The target is the Death on curing protein from Bacillales, possibly a single domain of it: MDQRLVDIYVNWQVRLDEDEWYFAKAFEAITNGLSAEEAFNYIPNAVRMILLLQDDFLIWNTLYFLIRLYSIIR

The starting binder is an antibody Fv, with each chain numbered sequentially: VH: EVQLVQSGAEVKEPGSSVKVSCKASGGNFGESIISWVRQAPGQGLEWMGVIIPTLGTANYAQKFQGRVTITADESTTTVYMELSSLRSDDTALYYCARPNAKLHTDPEARKPPIPWGQGTLVTVSS VL: AIRMTQSPSSLSASVGDRVTITCRASQSIYRYLNWYQQKPGKAPKVLIYGASSLVSGVPSRFSGSGSGTDFTLTISRLQPEDFATYYCQQYYTMSYSFGGGTKVEIK

A model of the two together, with the target as the first chain:
Amino acid sequence: MDQRLVDIYVNWQVRLDEDEWYFAKAFEAITNGLSAEEAFNYIPNAVRMILLLQDDFLIWNTLYFLIRLYSIIR
Amino acid sequence: EVQLVQSGAEVKEPGSSVKVSCKASGGNFGESIISWVRQAPGQGLEWMGVIIPTLGTANYAQKFQGRVTITADESTTTVYMELSSLRSDDTALYYCARPNAKLHTDPEARKPPIPWGQGTLVTVSS
Amino acid sequence: AIRMTQSPSSLSASVGDRVTITCRASQSIYRYLNWYQQKPGKAPKVLIYGASSLVSGVPSRFSGSGSGTDFTLTISRLQPEDFATYYCQQYYTMSYSFGGGTKVEIK
Repeated sequence: MDQRLVDIYVNWQVRLDEDEWYFAKAFEAITNGLSAEEAFNYIPNAVRMILLLQDDFLIWNTLYFLIRLYSIIR
Repeated sequence: EVQLVQSGAEVKEPGSSVKVSCKASGGNFGESIISWVRQAPGQGLEWMGVIIPTLGTANYAQKFQGRVTITADESTTTVYMELSSLRSDDTALYYCARPNAKLHTDPEARKPPIPWGQGTLVTVSS
Repeated sequence: AIRMTQSPSSLSASVGDRVTITCRASQSIYRYLNWYQQKPGKAPKVLIYGASSLVSGVPSRFSGSGSGTDFTLTISRLQPEDFATYYCQQYYTMSYSFGGGTKVEIK
């Protein structure tokens, strides 16, 4: 699992309290500049993270990230 | 900017089905998430379900589970809501709406309008 | 599902009055709350997103406050065009929940 993705969820409540756009910015930092092939190869990381998460809000935000990866692929 | 245009009003018999369309124009349909919400006469807003067209995944409110089907056609950028086994208390205005999905993943879209379709009146004769 | 409790269900007010409508979530939704205005025969219109951010073109007499579980919509000087039904709505999850609505009527 890519550590950059894992690190997004560390202390996320504090980070979100400090910046309501925390998740949007954090996921964008991963997706900016990805080629279609790189985005495709990242899909398993996003899916694996979704399967590990138990908080509906975190799953929802990670689904947005997954949707963005698919948008880049296409 | 995204616009949502729905199909026209329908009059249906009890026990039949209705399929309402919602065509999205403008914006990126591939990143869209579309919800369906209804409002019976004199009543509040009631969430029915949501679809993520790119993932081919829909989720439904428990009240409608088994009667509602939400689908999407990416080639026409259209979402459909089908409600079966209609009864008189299904008479309502049915809306498609785009949620605030981009607010979680796109800082530049932090303030997008939340577009709603114009509504589709479905009347189930009693 | 996240339950949204909106109060009052209706109120009567005069032009110029200050109106306050409240919404309470059954769990924290942070600031992921919209306020809508709906007039008869029309689709709901978003006034405020993110609990307190005013949508462009919405009059400054509308304001929103709160975070977590308790939220307030305020109309500082009620105008004739403000007689409508108001709804709160959480978007913390994709399974949206609406408050029951508050009908603001002319006194």

The site is mostly helical. At the start, the heavy-chain CDR-H1 and CDR-H2 loops cover the target from W60 to S71, while CDR-H3 reaches target W21, A24 and Y64. The light chain meets target L16, E20, F57 and W60. All structures and binding outcomes here are computed by a model, and none is measured.

## Design 1: light-chain 92

In this model, light-chain Y92->A appears to leave the binder better at binding the target. This CDR-L3 residue packs against target F57 both as tyrosine and as alanine. With the smaller side chain, light-chain Y30 also reaches F57 and light-chain T93 meets target D56, so removing the ring may let its neighbors settle closer. This design becomes the baseline.

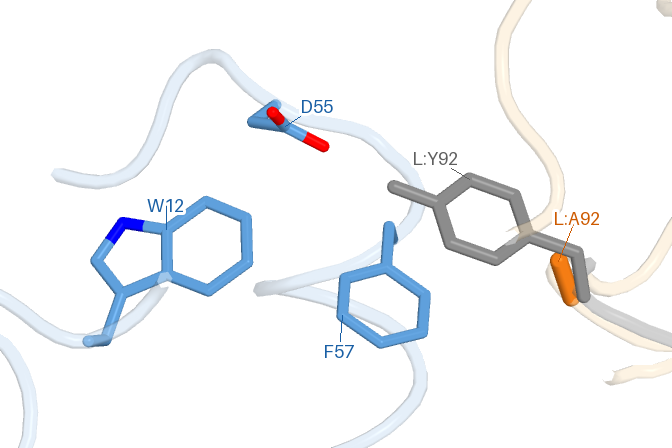
Light-chain Y92->A near target W12, D55 and F57, with the old side chain gray, the new one orange and target residues blue. The close-ups each come from a single predicted structure, whose polar contacts are dashed; the discussion ignores those that don't recur across predictions.

## Design 2: heavy-chain 110 and light-chain 32

Introduced together, heavy-chain R110->Y / light-chain Y32->N give an improved predicted affinity. In the baseline, the CDR-H3 arginine has no stable contact, whereas tyrosine lays its ring against target W21. In CDR-L1, asparagine only grazes target F57, where tyrosine packed. Heavy-chain K102, L103 and H104 also gain contacts with target W21, I67 and R68, respectively. Neither change can be credited alone, and both carry forward.

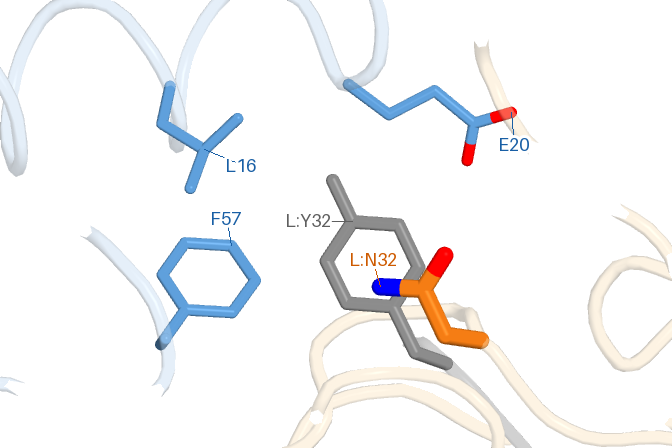
Light-chain Y32->N beside target L16, E20 and F57.

## Design 3: heavy-chain 102

Per the model, binding after heavy-chain K102->R moves downward from the baseline. Both side chains are positive and both lie against target W21. Light-chain Y91 gains a backbone hydrogen bond to target W60, but heavy-chain L103 loses target I67. The broader tip of arginine may displace this part of CDR-H3. Lysine stays.

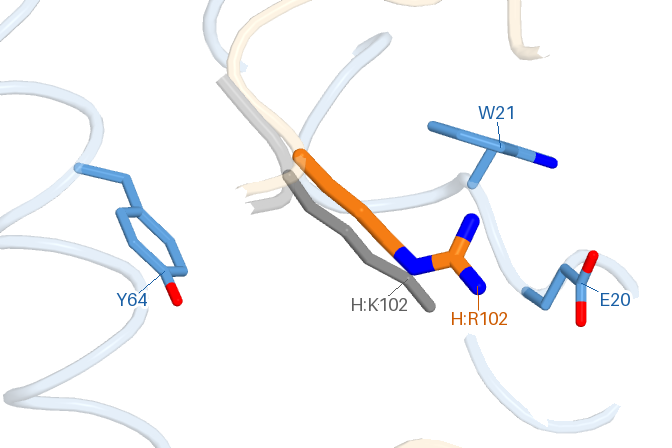
Heavy-chain K102->R near target E20, W21 and Y64.

## Design 4: heavy-chain 112

The predicted effect of heavy-chain P112->K is to strengthen binding. Neither residue makes a lasting target contact, but the rest of CDR-H3 shifts. Heavy-chain K102 now hydrogen-bonds to the backbone of target E20, and heavy-chain T105 trades packing on target A24 and E28 for hydrogen bonds with K25 and E28. Proline restricts the backbone, so replacing it plausibly frees the loop to fit better. This is the new baseline.

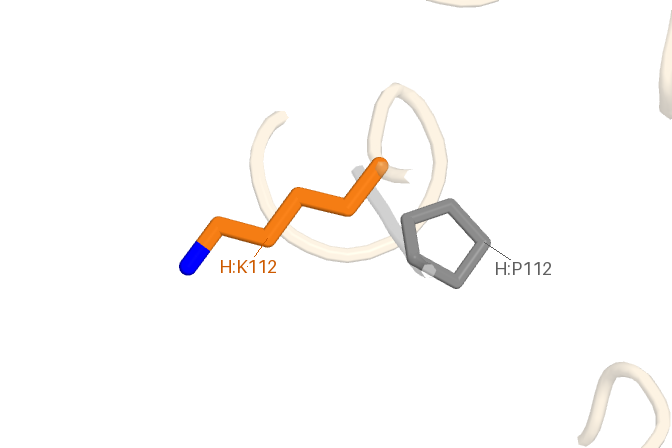
Heavy-chain P112->K, with no target residue near enough to draw.

## Design 5: heavy-chain 55 and light-chain 30

If the binder takes on heavy-chain L55->G / light-chain Y30->R, its predicted engagement is severely impaired. In the baseline, the CDR-H2 leucine rests on target L66, I67 and Y70, and the CDR-L1 tyrosine on target W12, L16 and F57. The model cannot place the altered binder reliably, so its contacts are unknown. Disturbing both hydrophobic patches is a likely cause, though their shares cannot be separated. Both changes are dropped.

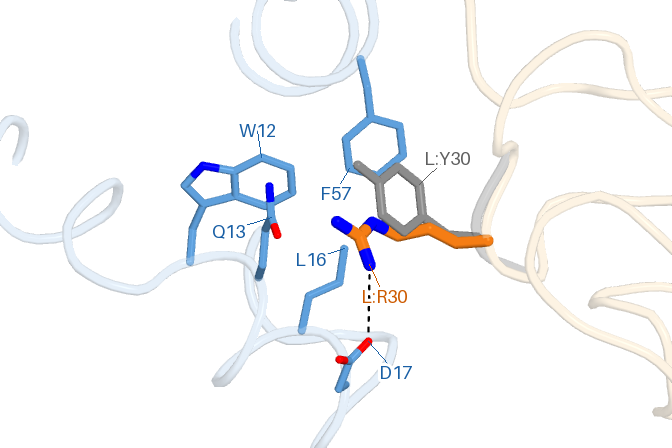
Light-chain Y30->R near target W12, L16, D17 and F57.

## Design 6: light-chain 32

Given light-chain N32->R, the model expects diminished binding. Arginine goes beyond asparagine's glancing contact, packing on target F57 and hydrogen-bonding to N61. However, heavy-chain T54 loses target I67, heavy-chain K102 loses its bond to the target E20 backbone, and heavy-chain H104 leaves target R68. A long side chain here may gain local contacts at the expense of the heavy chain's fit. Asparagine remains.

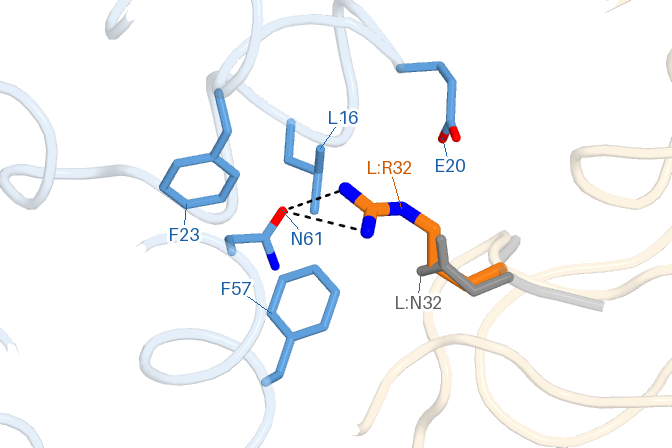
Light-chain N32->R among target L16, E20, F57 and N61.

## Design 7: heavy-chain 31

Heavy-chain E31->W appears, in this model, to leave the binder far worse at binding. The CDR-H1 glutamate forms a salt bridge with target R68, hydrogen-bonds to S71 and packs against I67 and S71. Tryptophan retains only the packing on S71, and heavy-chain T54, H104 and T105 lose contacts too. A bulky, neutral ring seems a poor substitute for a carboxylate facing arginine and serine. The baseline keeps glutamate.

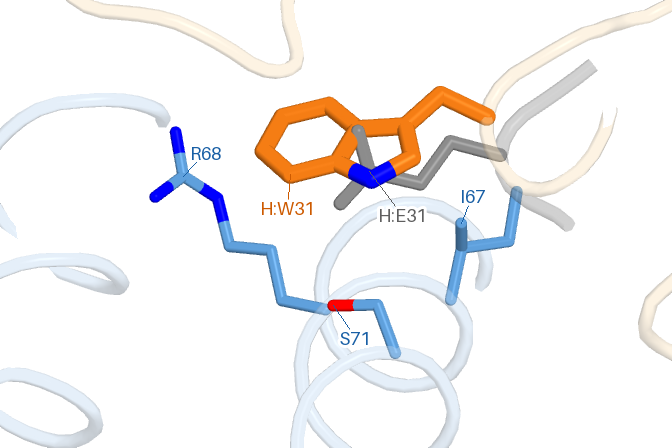
Heavy-chain E31->W facing target I67, R68 and S71.

## Design 8: light-chain 94

Introduced into the binder, light-chain M94->K gives a predicted affinity that is roughly conserved. This CDR-L3 position packs on target W60 either way, probably because lysine's hydrocarbon stem can stand in for methionine. A salt bridge appears between heavy-chain K102 and target E20, without a net benefit. Methionine is retained.

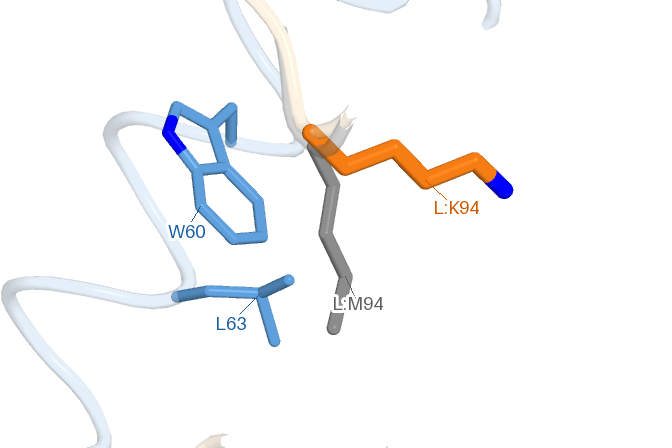
Light-chain M94->K next to target W60 and L63.

## Design 9: heavy-chain 105 and light-chain 93

Modelled binding after heavy-chain T105->L / light-chain T93->F moves sharply downward. The CDR-H3 threonine hydrogen-bonds with target E28 and the backbone of K25. Leucine, lacking a hydroxyl, merely packs against A24 and E28. In CDR-L3, phenylalanine keeps the contact with target D56 and adds F57, while heavy-chain T54, K102 and H104 lose their packing. The missing hydrogen bonds may matter, but the added ring could also be responsible. Neither change is kept.

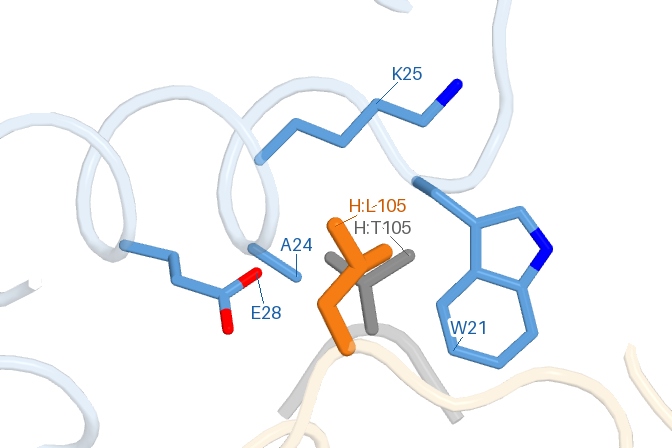
Heavy-chain T105->L near target W21, A24, K25 and E28.

## Design 10: heavy-chain 110 and light-chain 94

What heavy-chain Y110->K / light-chain M94->L do to predicted binding is weaken it greatly. The original residues each lie against a target tryptophan, Y110 on W21 and M94 on W60. No trustworthy pose emerges for the new pair. A positive charge at 110, like the earlier arginine, may be unwelcome near target K25, or branched leucine may fit W60 less well than methionine and lysine do. The baseline is unchanged.

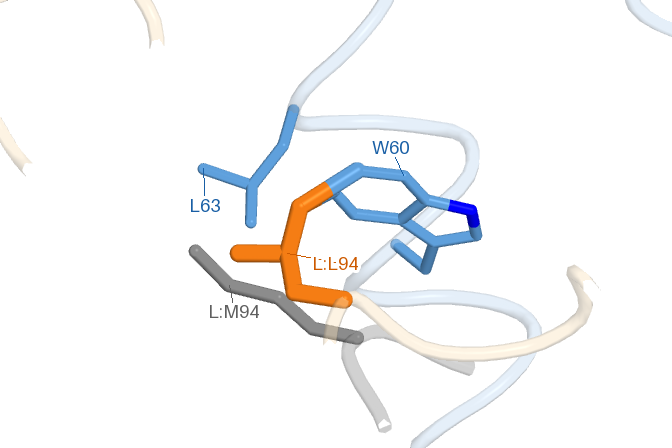
Light-chain M94->L beside target W60 and L63.

## Design 11: light-chain 30

With light-chain Y30->Q, modelled engagement with the target is heavily impaired. Tyrosine spans target W12, L16 and F57, but glutamine reaches only L16. Heavy-chain K102 gains a salt bridge with target E20, which fails to compensate. This single change suggests that the patch needs a broad aromatic surface, consistent with design 5. Tyrosine stays.

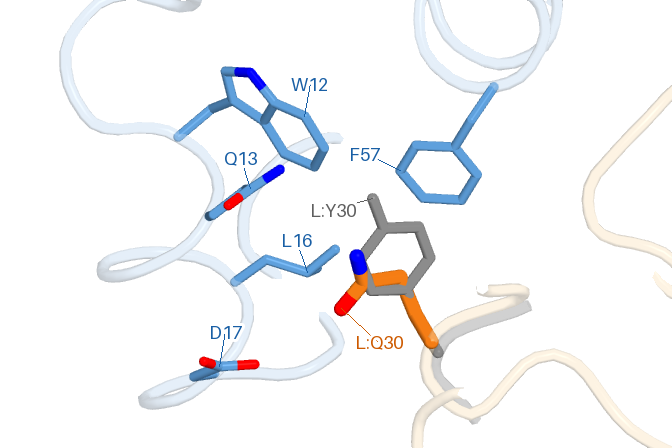
Light-chain Y30->Q near target W12, Q13, L16 and F57.

## Design 12: heavy-chain 30 and 57

Given heavy-chain G30->I / T57->I, the model expects improved binding. In CDR-H1, glycine only brushes target I67, whereas isoleucine packs against S71 and R74. In CDR-H2, position 57 goes from no stable contact to a light touch on target L63. Heavy-chain K102 gains the salt bridge to target E20, and light-chain R31 and Y91 gain hydrogen bonds with target D17 and W60, respectively. The added packing at 30 is a plausible contributor, though it is not tested alone. Both changes enter the baseline.

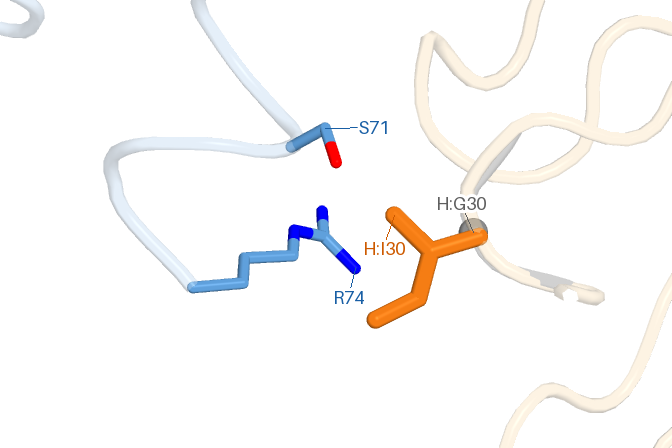
Heavy-chain G30->I beside target S71 and R74.

## Design 13: heavy-chain 103

In this model, heavy-chain L103->E leaves the binder much worse at binding. The CDR-H3 leucine sits against target Y64, I67 and R68. Glutamate keeps only Y64 and forms no salt bridge with R68. Heavy-chain K102 and H104 also lose contacts, and gains elsewhere, including a salt bridge from light-chain R31 to target E20, do not make up the difference. This spot appears to need nonpolar packing despite the nearby positive charge. Leucine remains.

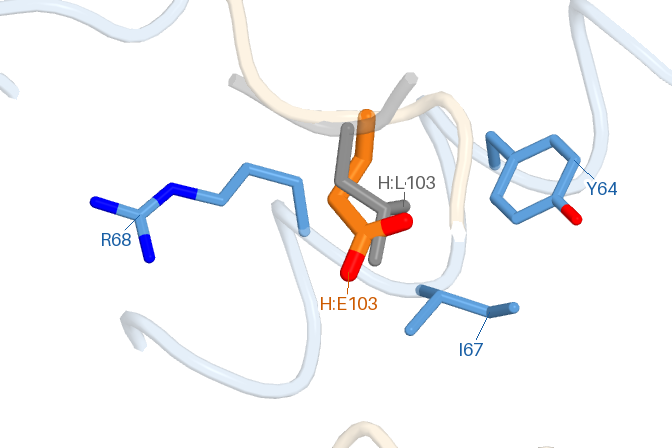
Heavy-chain L103->E among target Y64, I67 and R68.

## Design 14: heavy-chain 110

Heavy-chain Y110->M gives a computed affinity that is about the same. Methionine packs on target W21 as tyrosine does, suggesting that an uncharged, hydrophobic side chain is enough. Other contacts reshuffle: heavy-chain L103 gains a backbone hydrogen bond to target R68, while heavy-chain E31 loses its salt bridge there. That bridge alone may therefore not explain glutamate's value in design 7. The baseline keeps tyrosine.

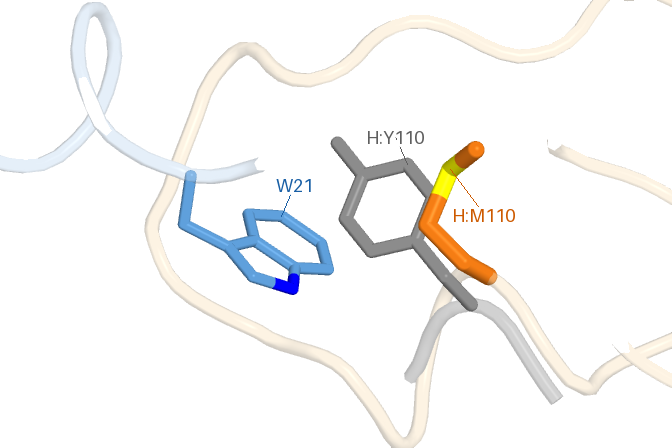
Heavy-chain Y110->M against target W21.

## Design 15: heavy-chain 30 and 102

Per the model, binding after heavy-chain I30->Q / K102->H moves far downward. Glutamine keeps target R74 but loses S71. Histidine abandons lysine's partners, target E20 and W21, for F57, W60, N61 and Y64. Heavy-chain H104 moves to target L16, E20 and A24, while heavy-chain A101 and L103 lose Y64. CDR-H3 thus seems to adopt a different, less favorable arrangement, although neither change can be blamed alone. Both are discarded.

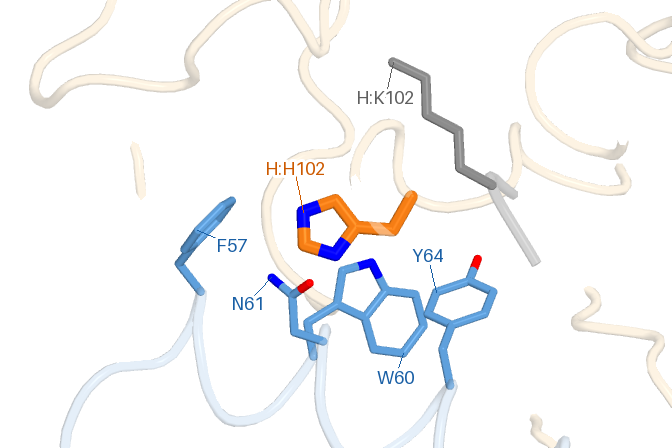
Heavy-chain K102->H near target F57, W60, N61 and Y64, with the old binder laid onto the new pose.

## Design 16: light-chain 50

The modelled effect of light-chain G50->S is to leave binding essentially as it is. The CDR-L2 glycine has no persistent contact, and serine adds a hydrogen bond to target E20. Meanwhile, light-chain R31 loses its bond to the backbone of target D17, so the two effects may cancel. Glycine is retained.

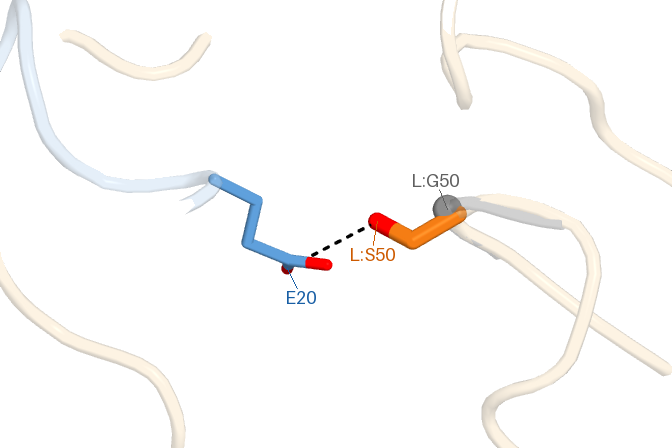
Light-chain G50->S beside target E20.

## Design 17: heavy-chain 103 and light-chain 31

If the binder takes on heavy-chain L103->Y / light-chain R31->K, its predicted engagement is greatly impaired. Tyrosine keeps target Y64 and R68 and reaches A24, F27 and F65, but gives up I67. Heavy-chain K102 loses its hold on target E20 and W21. In CDR-L1, lysine lacks arginine's bond to the target D17 backbone and only skims E20. The larger ring may pull CDR-H3 out of position, though the lysine could share the blame. Neither change carries forward.

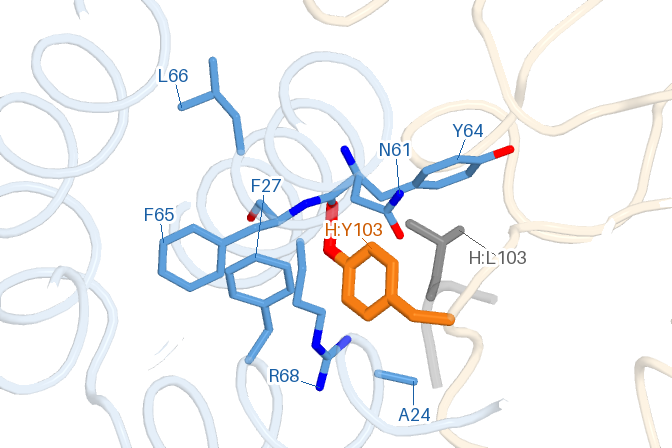
Heavy-chain L103->Y near target A24, F27, Y64, F65 and R68.

## The final design and its interface

The best design overall is design 12: VH: EVQLVQSGAEVKEPGSSVKVSCKASGGNFIESIISWVRQAPGQGLEWMGVIIPTLGIANYAQKFQGRVTITADESTTTVYMELSSLRSDDTALYYCARPNAKLHTDPEAYKKPIPWGQGTLVTVSS VL: AIRMTQSPSSLSASVGDRVTITCRASQSIYRNLNWYQQKPGKAPKVLIYGASSLVSGVPSRFSGSGSGTDFTLTISRLQPEDFATYYCQQYATMSYSFGGGTKVEIK

It carries heavy-chain G30->I / T57->I / R110->Y / P112->K and light-chain Y32->N / Y92->A. It is predicted to bind far better than the starting antibody, and the model is confident in its interface.

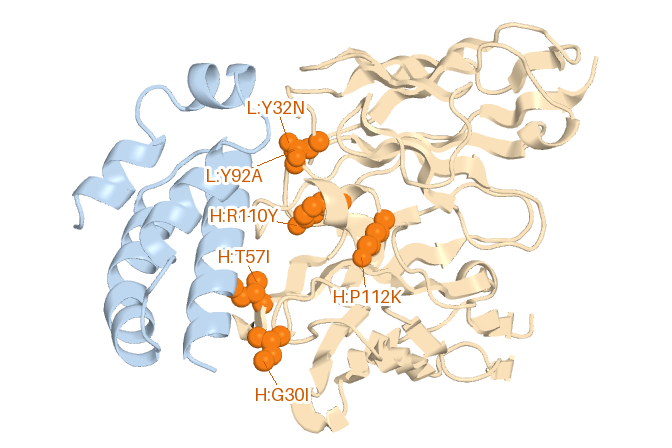
The final complex, with the target pale blue, the binder pale orange and side chains that differ from the start shown as orange spheres.

The predictions favor an aromatic residue at light-chain 30 over target W12, L16 and F57, and leucine at heavy-chain 103 against target Y64, I67 and R68. They also favor glutamate at heavy-chain 31 facing target R68 and S71, and lysine at heavy-chain 102 beside target E20 and W21. Paired changes give weaker support for hydrophobic side chains at heavy-chain 30 and 55 and a hydrogen-bonding threonine at heavy-chain 105.

The target's tryptophans allow some choice in the model: W21 accepts tyrosine or methionine at heavy-chain 110, and W60 accepts methionine or lysine at light-chain 94. Near target F57, small side chains are preferred at light-chain 32 and 92, and lysine is favored over proline at heavy-chain 112, away from the interface. The predictions argue against polar or charged replacements on the hydrophobic patches at light-chain 30 and heavy-chain 103, and against larger side chains that add local contacts while unseating CDR-H3.